# Reading the interface between a minibinder and a DUF302 protein

The starting design is a helical minibinder of 63 residues that lies across the strands and loops of its target, a DUF302 domain-containing protein from the Rhizobium/Agrobacterium group.

Target sequence: MIDAVGGNDIKTLPKVFASWADVESAVHELVAAKSDIQRDTFENTRVLIRFASDRYPVPDKVCLGYWPNIRLCWSSTESTCEIEVNENQYEFYRFSDAASQITHVDVTRDDVLDEVRALLDGALLQVGG

Starting design: MSPEEMDYMNKAMQIIKKIKDKVLQNALFELLDIYVKQGRAEDALAIVRGAYREYVKEERRKQ

The two are predicted to dock like this:
């Protein structure tokens, strides 16, 4: 057991977001601060947030990607799950000790949210572990 | 190397290994090595993600 404050370097995961509304606010702040994020990237991120709200835990990090992209991150001691959003795609990354999954889902697919659901269910749902 | 730096490096290596263009792959491994030696593995990972996005885009165009 690790606390961020205590003298024994007890690790505490930062609690950045209490709700998906906080996540949406963070995205607005990133877009306001970084003028080169494309309108479609912003809108695709909002679609993702609306879809994920009430379905999945909030990410522990929202940040800019290398390109003018927006990244949502979920980390645990076992693995990392990330979605990086651009104007055309949701780029899903799942990393664990010896393995990775990288899947790019085009936003124009009829079944885009079904594919995102399958990826996030696999990565984020706690049922059965 | 810190656990965080090692994590960034390992993620970058996993992405680079998926690139079948050997010239690009070798260039990215060389870039990763330079950045890791400077304690900048997170920056390298960001570059590798962007490069992989362009690589996948180009592979789709060839179809």
């Amino acid at each position: 057991m690790i606390d961020a404050v205590g003298g024994n370097d007890i690790k505490t995961l930062p609690k950045v977001f209490a709700s998906w509304a906080d996540v949406e606010s963070a995205v607005h702040e990133l877009v306001a601060a970084k003028s080169d994020i494309q309108r479609d990237t912003f809108e695709n991120t909002r679609v993702l947030i609306r879809f994920a709200s009430d379905r999945y835990p909030v990410p522990d990090k929202v940040c800019l990607g290398y390109w003018p992209n927006i990244r949502l991150c979920w980390s645990s001691t076992e693995s990392t799950c990330e979605i990086e959003v651009n104007e055309n795609q949701y780029e899903f990354y799942r990393f664990s000790d010896a393995a990775s999954q990288i899947t790019h889902v085009d936003v124009t697919r009829d079944d885009v949210l079904d594919e995102v659901r399958a990826l996030l269910d696999g990565a984020l749902l706690q049922v059965g572990g | 190397m810190s656990p965080e730096e090692m994590d960034y490096m390992n993620k970058a290596m996993q992405i680079i290994k998926k690139i079948k263009d050997k010239v690009l792959q070798n260039a990215l491994f060389e870039l990763l090595d330079i950045y890791v030696k400077q304690g900048r593995a997170e920056d390298a990972l960001a570059i590798v993600r962007g490069a992989y996005r362009e690589y996948v885009k180009e592979e789709r165009r060839k179809q």

The binder's helix 1 rests on a largely hydrophobic patch formed by target Tyr93, Phe95 and Ile102. Helix 3 runs from the target loop carrying Tyr66 and Trp67, over several glutamates, to target His104 and Asp106.

Every structure and effect on binding here is computed, so treat each as a plausible estimate and not a measurement. All changes are made in the binder, and each variant is built from and compared with the reference, the best design so far.

## Along the two contact helices

Binder Ile47, in helix 3, leans on target Tyr66. Where does the I47P variant stand relative to the reference in binding the target?

Prediction: Behind the reference, with no reliable placement on the target. Proline lacks a backbone amide hydrogen and probably distorts the helix where it meets the loop. The starting design stays.

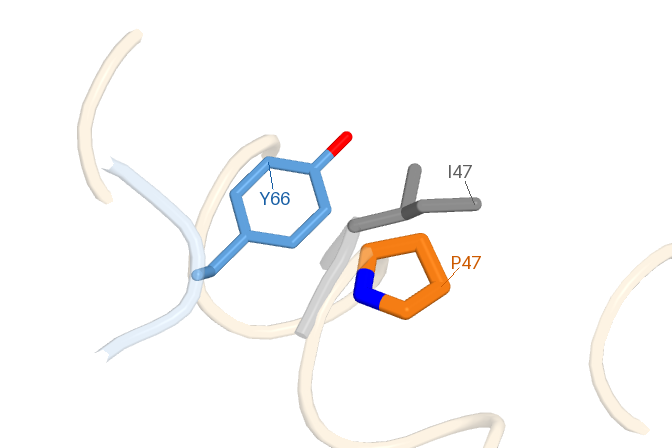
I47P beside target Tyr66, with the old side chain in gray, the new one in orange and the target in blue. In every panel, a dashed line is a polar contact in that particular model; the text counts only contacts that most of the models share.

Binder Lys18, in helix 1, touches target Ser100 and Ile102. Binder Arg49, in helix 3, forms a salt bridge with target Glu82 but lies near the like charge of target Arg71. What is the impact of K18H+R49V on binding strength?

Prediction: Modelled binding strength increases, and this variant becomes the reference. His18 hydrogen-bonds to target Ser100 and still touches Ile102, while binder Val49 and Leu45 settle against target Tyr66. Binder Gln14 loses its hydrogen bond to the backbone of target Ser100. The new contacts or relief from charge repulsion could explain the gain, but neither change can be credited alone.

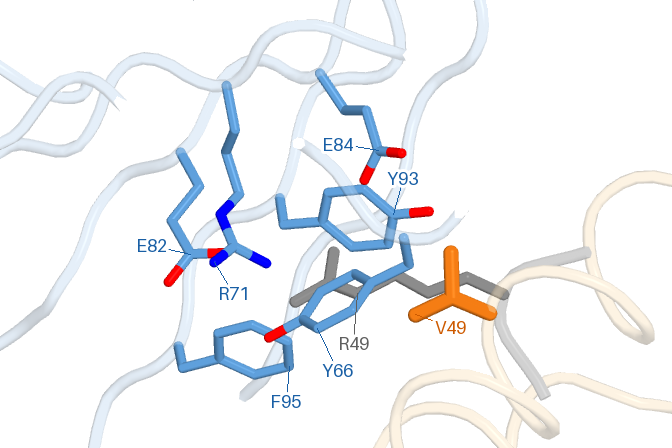
R49V among target Tyr66, Arg71, Glu82 and Glu84.

In this reference, Lys11 of helix 1 pairs with target Glu82 and lies against Phe95. Is K11R expected to increase affinity for the target?

Prediction: No; a large decrease is expected, and Lys11 stays. No dependable bound arrangement emerges. Since the charge is conserved, the trouble may be arginine's longer reach and broader tip.

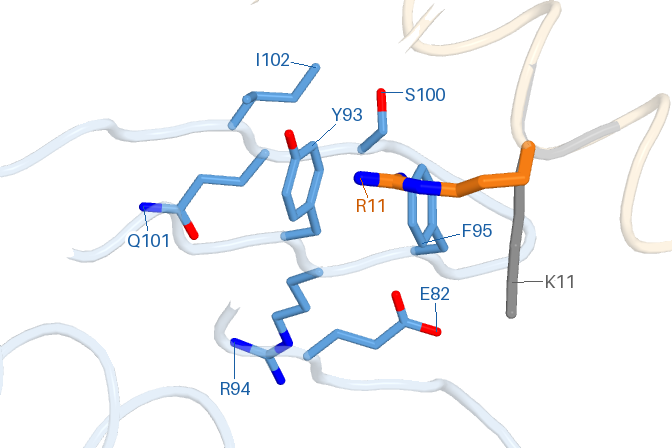
K11R overlaid on the reference's pose, near target Glu82, Tyr93 and Phe95.

## Helix 3 over the target's strands

Binder Tyr52 rests on target Ile102 and His104, and binder Arg53 forms salt bridges with target Glu84 and Glu91. Where does Y52L+R53N stand against the reference?

Prediction: Far behind, so neither change is kept. The binder's position becomes uncertain. Losing an aromatic ring and losing a positive charge are both plausible costs, which this variant cannot separate.

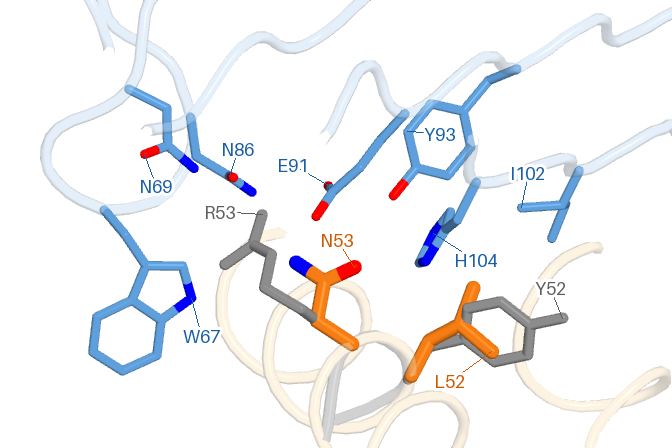
Y52L+R53N overlaid on the reference's pose, with target Glu91, Ile102 and His104.

Binder Arg53 lies along target Glu91 as well as pairing with it and with Glu84. How does R53H alone affect binding strength?

Prediction: Computed binding strength falls sharply, and the change is dropped. The complex is no longer modelled with confidence. Histidine is shorter and mostly neutral, so it probably cannot replace arginine's salt bridges.

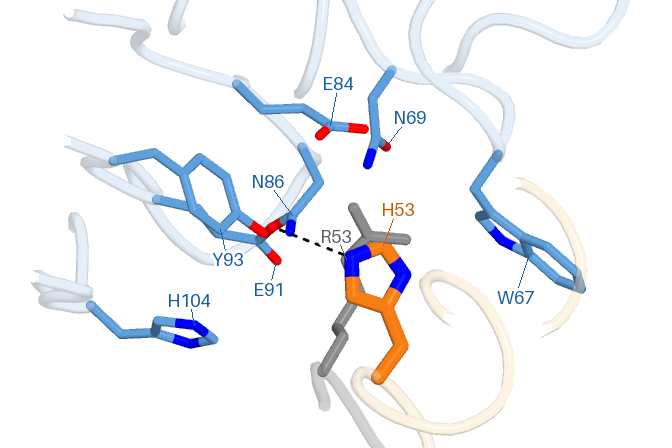
R53H near target Glu84, Glu91 and His104.

Binder Val49 touches target Tyr66, one helical turn from the salt bridges made by binder Arg53. Is V49M+R53E expected to increase affinity?

Prediction: No; a steep decrease is expected, and the reference holds. No trustworthy docking results. A glutamate facing the target's glutamates would likely be repelled, while methionine's own effect remains unknown.

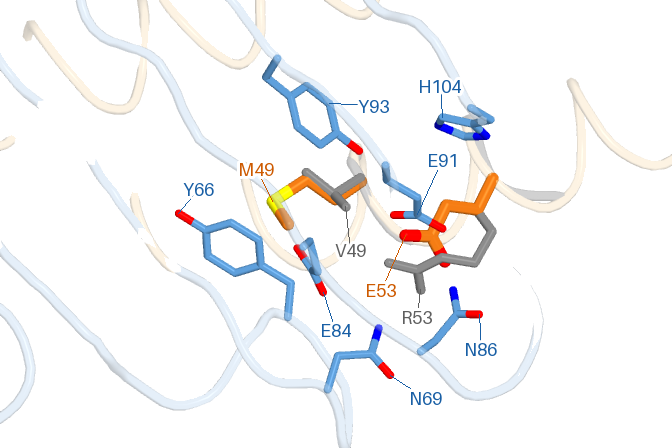
V49M+R53E overlaid on the reference's pose, with target Tyr66, Glu84 and Glu91.

## The hydrophobic patch and the interface edges

Binder Gln14, in helix 1, lies against target Phe95 and Ser100, while binder Tyr52 covers target Ile102 and His104. Where does Q14K+Y52L rank relative to the reference?

Prediction: Far behind, without a well-defined binding mode, and it is set aside. Both variants containing Y52L fare badly, which suggests that the ring matters, although each carries another change that could be responsible.

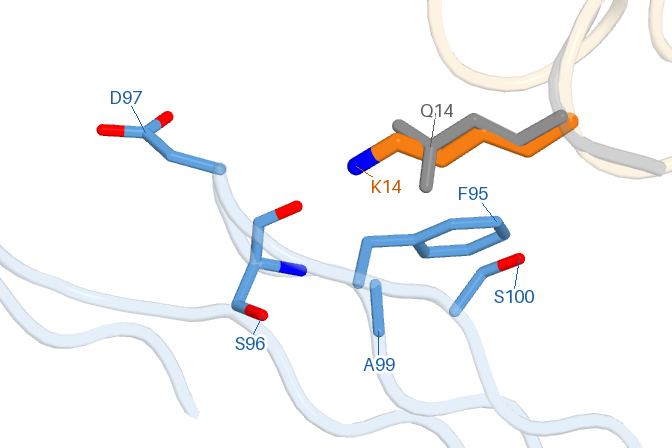
Q14K overlaid on the reference's pose, near target Phe95, Asp97 and Ser100.

In helix 3, binder Ala46 touches target Tyr66. Farther along, binder Arg60 pairs with target Asp106 and lies against His104, hydrogen-bonding to its backbone. What does A46G+R60K do to binding strength?

Prediction: Modelled binding strength is about the same, and the reference is retained. Gly46 only grazes target Tyr66 and Trp67, and Lys60 hardly reaches target Gln89, His104 and Asp106. Either the weakened contacts contribute little or the two changes offset each other.

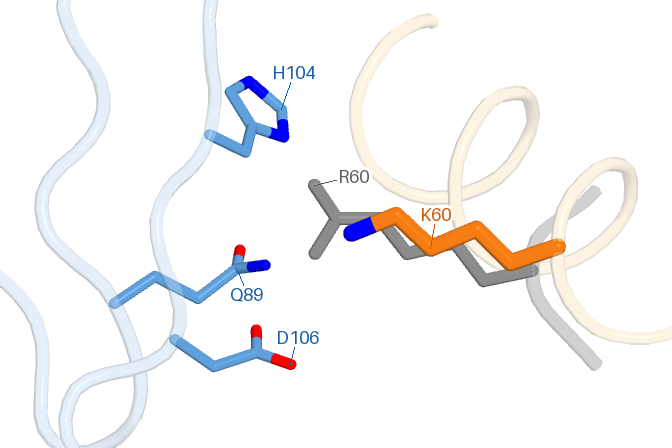
R60K beside target Gln89, His104 and Asp106.

Binder Ile15, in helix 1, nestles among target Tyr93, Phe95 and Ile102. Is I15F expected to raise affinity?

Prediction: No; a large drop is expected, so Ile15 remains. The variant finds no convincing seat on the target. Phenylalanine is also hydrophobic, but its rigid ring is probably too bulky for this space.

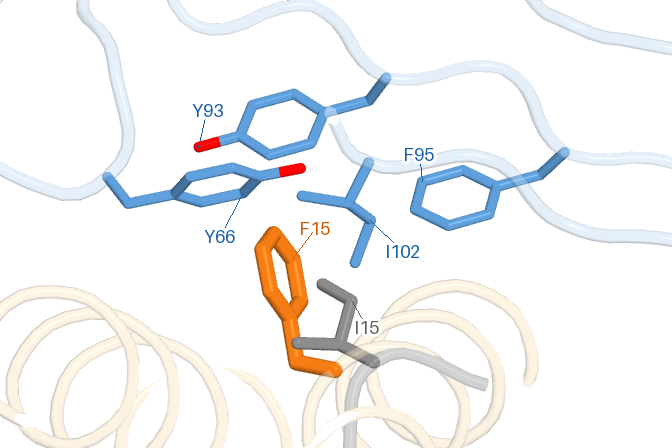
I15F among target Tyr93, Phe95 and Ile102.

## The aromatic loop and the neighboring glutamates

Binder Val49 contacts target Tyr66, and binder Gly50 just brushes target Trp67. Where does V49R+G50V stand relative to the reference?

Prediction: Ahead, and it becomes the new reference. Arg49 forms salt bridges with target Glu82 and Glu84 despite the nearby Arg71, and Val50 meets target Tyr66 and Trp67. Binder Leu45 loses its packing against target Tyr66, as does binder Arg53 against target Glu91. The salt bridges may drive the gain, but a favorable pair of changes need not mean that both help.

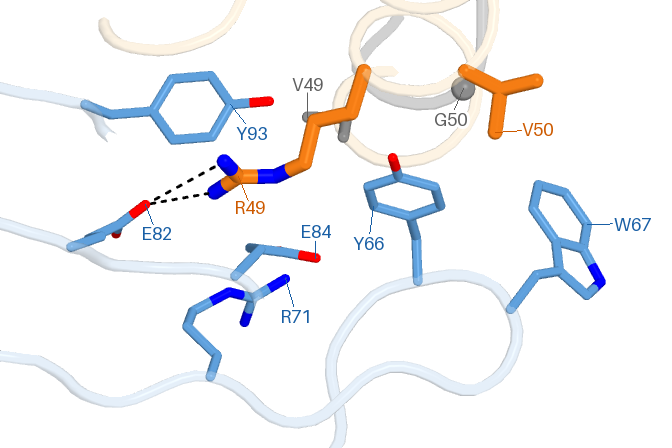
V49R+G50V with target Tyr66, Trp67, Arg71, Glu82 and Glu84.

Binder Arg49 now sits close to target Arg71 while pairing with Glu82 and Glu84. What is the impact of R49L on binding strength?

Prediction: Computed binding strength decreases greatly, and Arg49 is kept. The variant cannot be placed reliably, which suggests that the salt bridges outweigh the repulsion. Valine was acceptable here when binder position 50 was glycine, so the cost may depend on that neighbor or on leucine's shape.

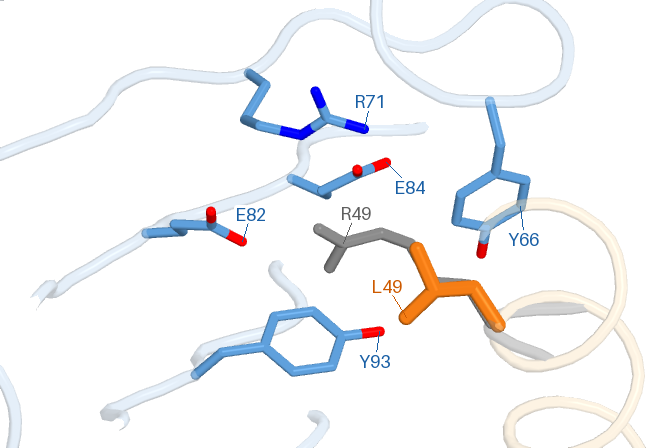
R49L overlaid on the reference's pose, near target Arg71, Glu82 and Glu84.

Binder Tyr8, in helix 1, makes no lasting contact with the target, while binder Ala46 rests on target Tyr66. Is Y8N+A46G expected to increase affinity?

Prediction: Yes, an increase is expected, and both changes are carried forward. Asn8 does not engage the target consistently either, and Gly46 only skims target Tyr66. The contacts do not explain this gain, and neither change is isolated.

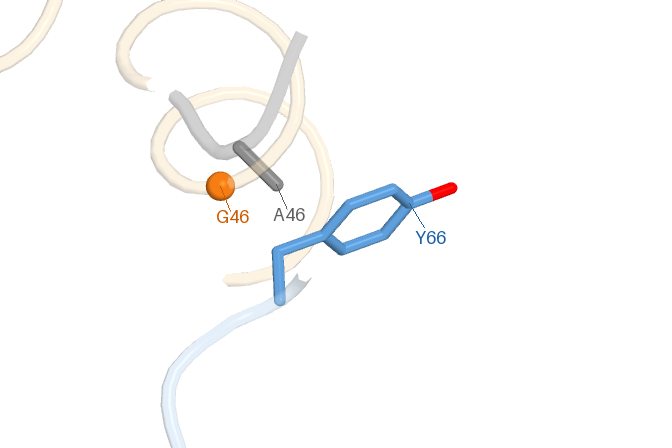
A46G beside target Tyr66.

In the current reference, Gly46 scarcely meets target Tyr66, and Arg60 makes only glancing contact with target Gln89, His104 and Asp106. Where does G46W+R60S stand by comparison?

Prediction: Behind the reference, which stays. Trp46 lies against target Tyr66, and Ser60 has no regular partner. Binder Arg53 gains a salt bridge with target Glu87, and binder Val56 meets target His104. These added contacts do not account for the decline; the bulk of tryptophan or the loss of a charge near target Asp106 might.

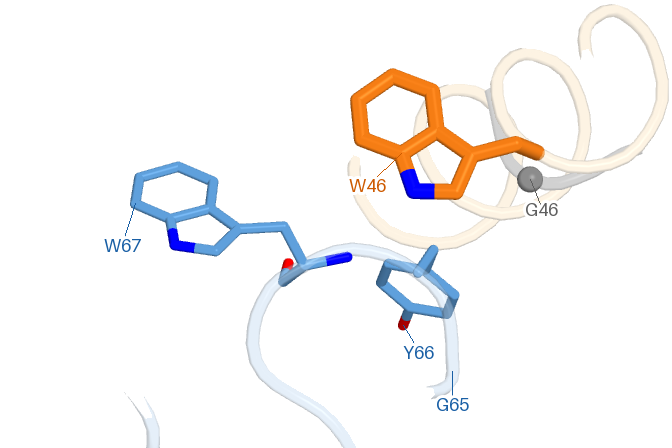
G46W beside target Gly65, Tyr66 and Trp67.

Binder Asp43, in helix 3, lightly touches target Tyr66. Binder Arg53 now pairs with target Glu91 and rests on His104. How does D43R+R53N affect binding strength?

Prediction: Modelled binding strength drops steeply, and neither change is adopted. Arg43 finds no stable partner, while Asn53 still touches target His104 but cannot form the salt bridge. That loss is the likely cause, since every replacement of binder Arg53 fares badly, though D43R may contribute.

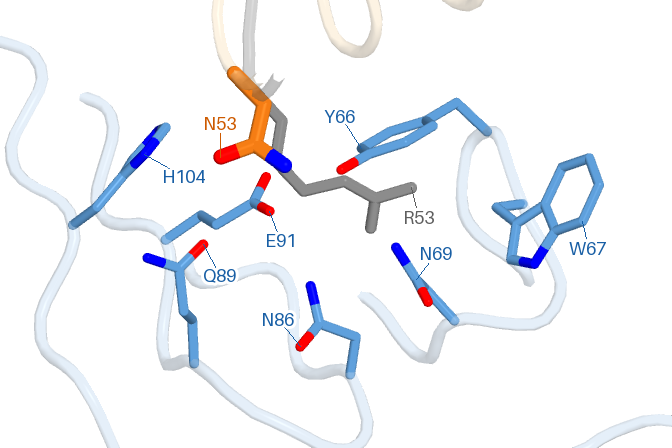
R53N near target Asn86, Glu91 and His104.

## Close packing at the patch and the loop

Binder Gln14 contacts target Phe95 and Ser100, and binder Ile15 fits against target Tyr93, Phe95 and Ile102. Is Q14N+I15F expected to improve affinity?

Prediction: No; a large decrease is expected, and the reference is unchanged. The bound position is again uncertain. I15F alone was similarly costly, so crowding by the ring may be explanation enough, leaving the effect of the shorter asparagine unresolved.

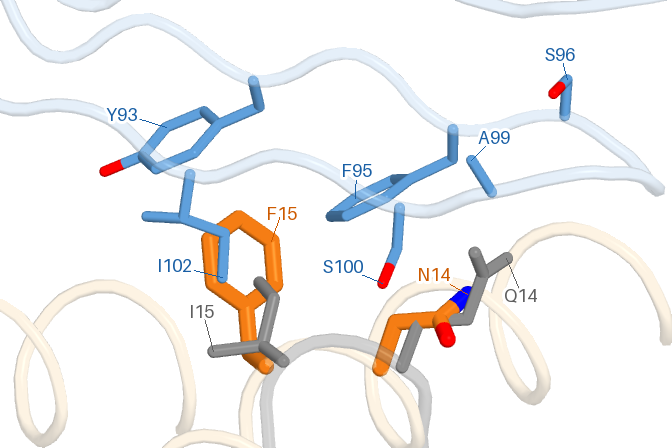
Q14N+I15F with target Tyr93, Phe95, Ser100 and Ile102.

Binder Val50, in helix 3, sits against target Tyr66. Where does V50G stand relative to the reference?

Prediction: Far ahead, and it takes over as the reference. Gly50 itself hardly touches target Trp67, but other binder residues gain contacts. Asp43 meets target Tyr66, the Gly46 backbone hydrogen-bonds to target Trp67, and Arg49 lies against target Glu84. Removing the side chain probably lets helix 3 settle closer. It also suggests that arginine drove the gain in V49R+G50V, although the surrounding sequence has since changed.

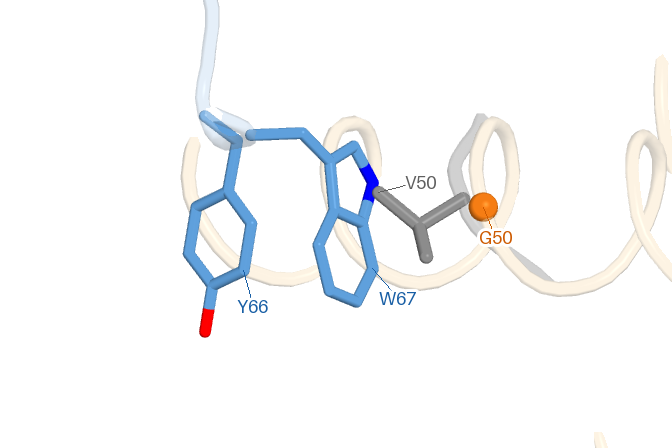
V50G beside target Tyr66 and Trp67.

Binder Ile15 contacts target Tyr93, Phe95 and Ile102, and binder Ile47 contacts target Tyr66. What is the impact of I15V+I47V on binding strength?

Prediction: Computed binding strength decreases, so both isoleucines stay. The valines keep the same partners, but each is a carbon smaller and presumably fills its space less well. The loss cannot be assigned to either position alone.

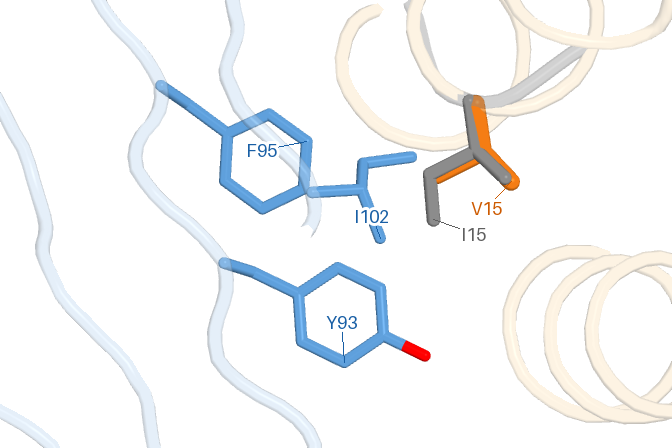
I15V among target Tyr93, Phe95 and Ile102.

## The interface as a whole

The best design overall is the V50G variant. It has a confidently modelled interface and is predicted to bind far better than the start. Because binder positions 49 and 50 return to their original residues, it differs from the start only by Y8N+K18H+A46G.

Final design: MSPEEMDNMNKAMQIIKHIKDKVLQNALFELLDIYVKQGRAEDALGIVRGAYREYVKEERRKQ

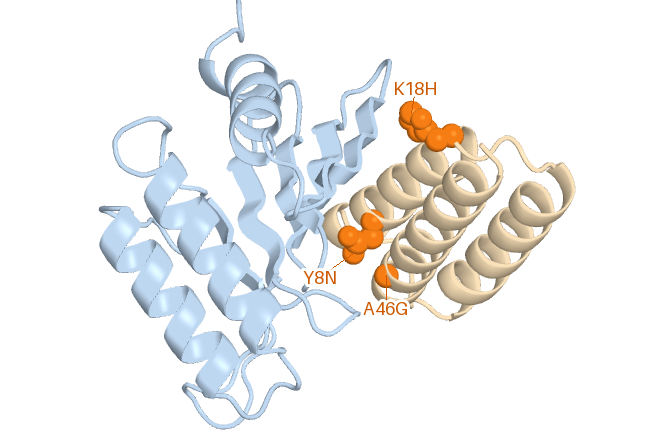
The final complex, with the target in pale blue, the binder in pale orange and the side chains that differ from the start as orange spheres.

On binder helix 1, the predictions favor a medium-sized, branched hydrophobic residue, Ile15, against target Tyr93, Phe95 and Ile102, together with Lys11 pairing with target Glu82. Binder Gln14 and His18 flank target Ser100, and Tyr52 of helix 3 covers target Ile102 and His104, though support for these three residues comes only from combined changes.

On helix 3, the predictions favor long, positive side chains facing the target's acids: Arg53 at target Glu91 and, depending more on context, Arg49 at target Glu82 and Glu84. Beside target Tyr66 and Trp67 they favor Ile47 for packing and minimal bulk around it, clearly at Gly50 and more tentatively at Gly46. Binder Arg60 reaches target Asp106 but seems less demanding.

The changes to avoid, as predicted, are proline at binder position 47, an aromatic ring at 15, arginine at 11, valine at 50, leucine at 49, and a neutral or negative residue at 53. Trimming both contact isoleucines to valine is also disfavored.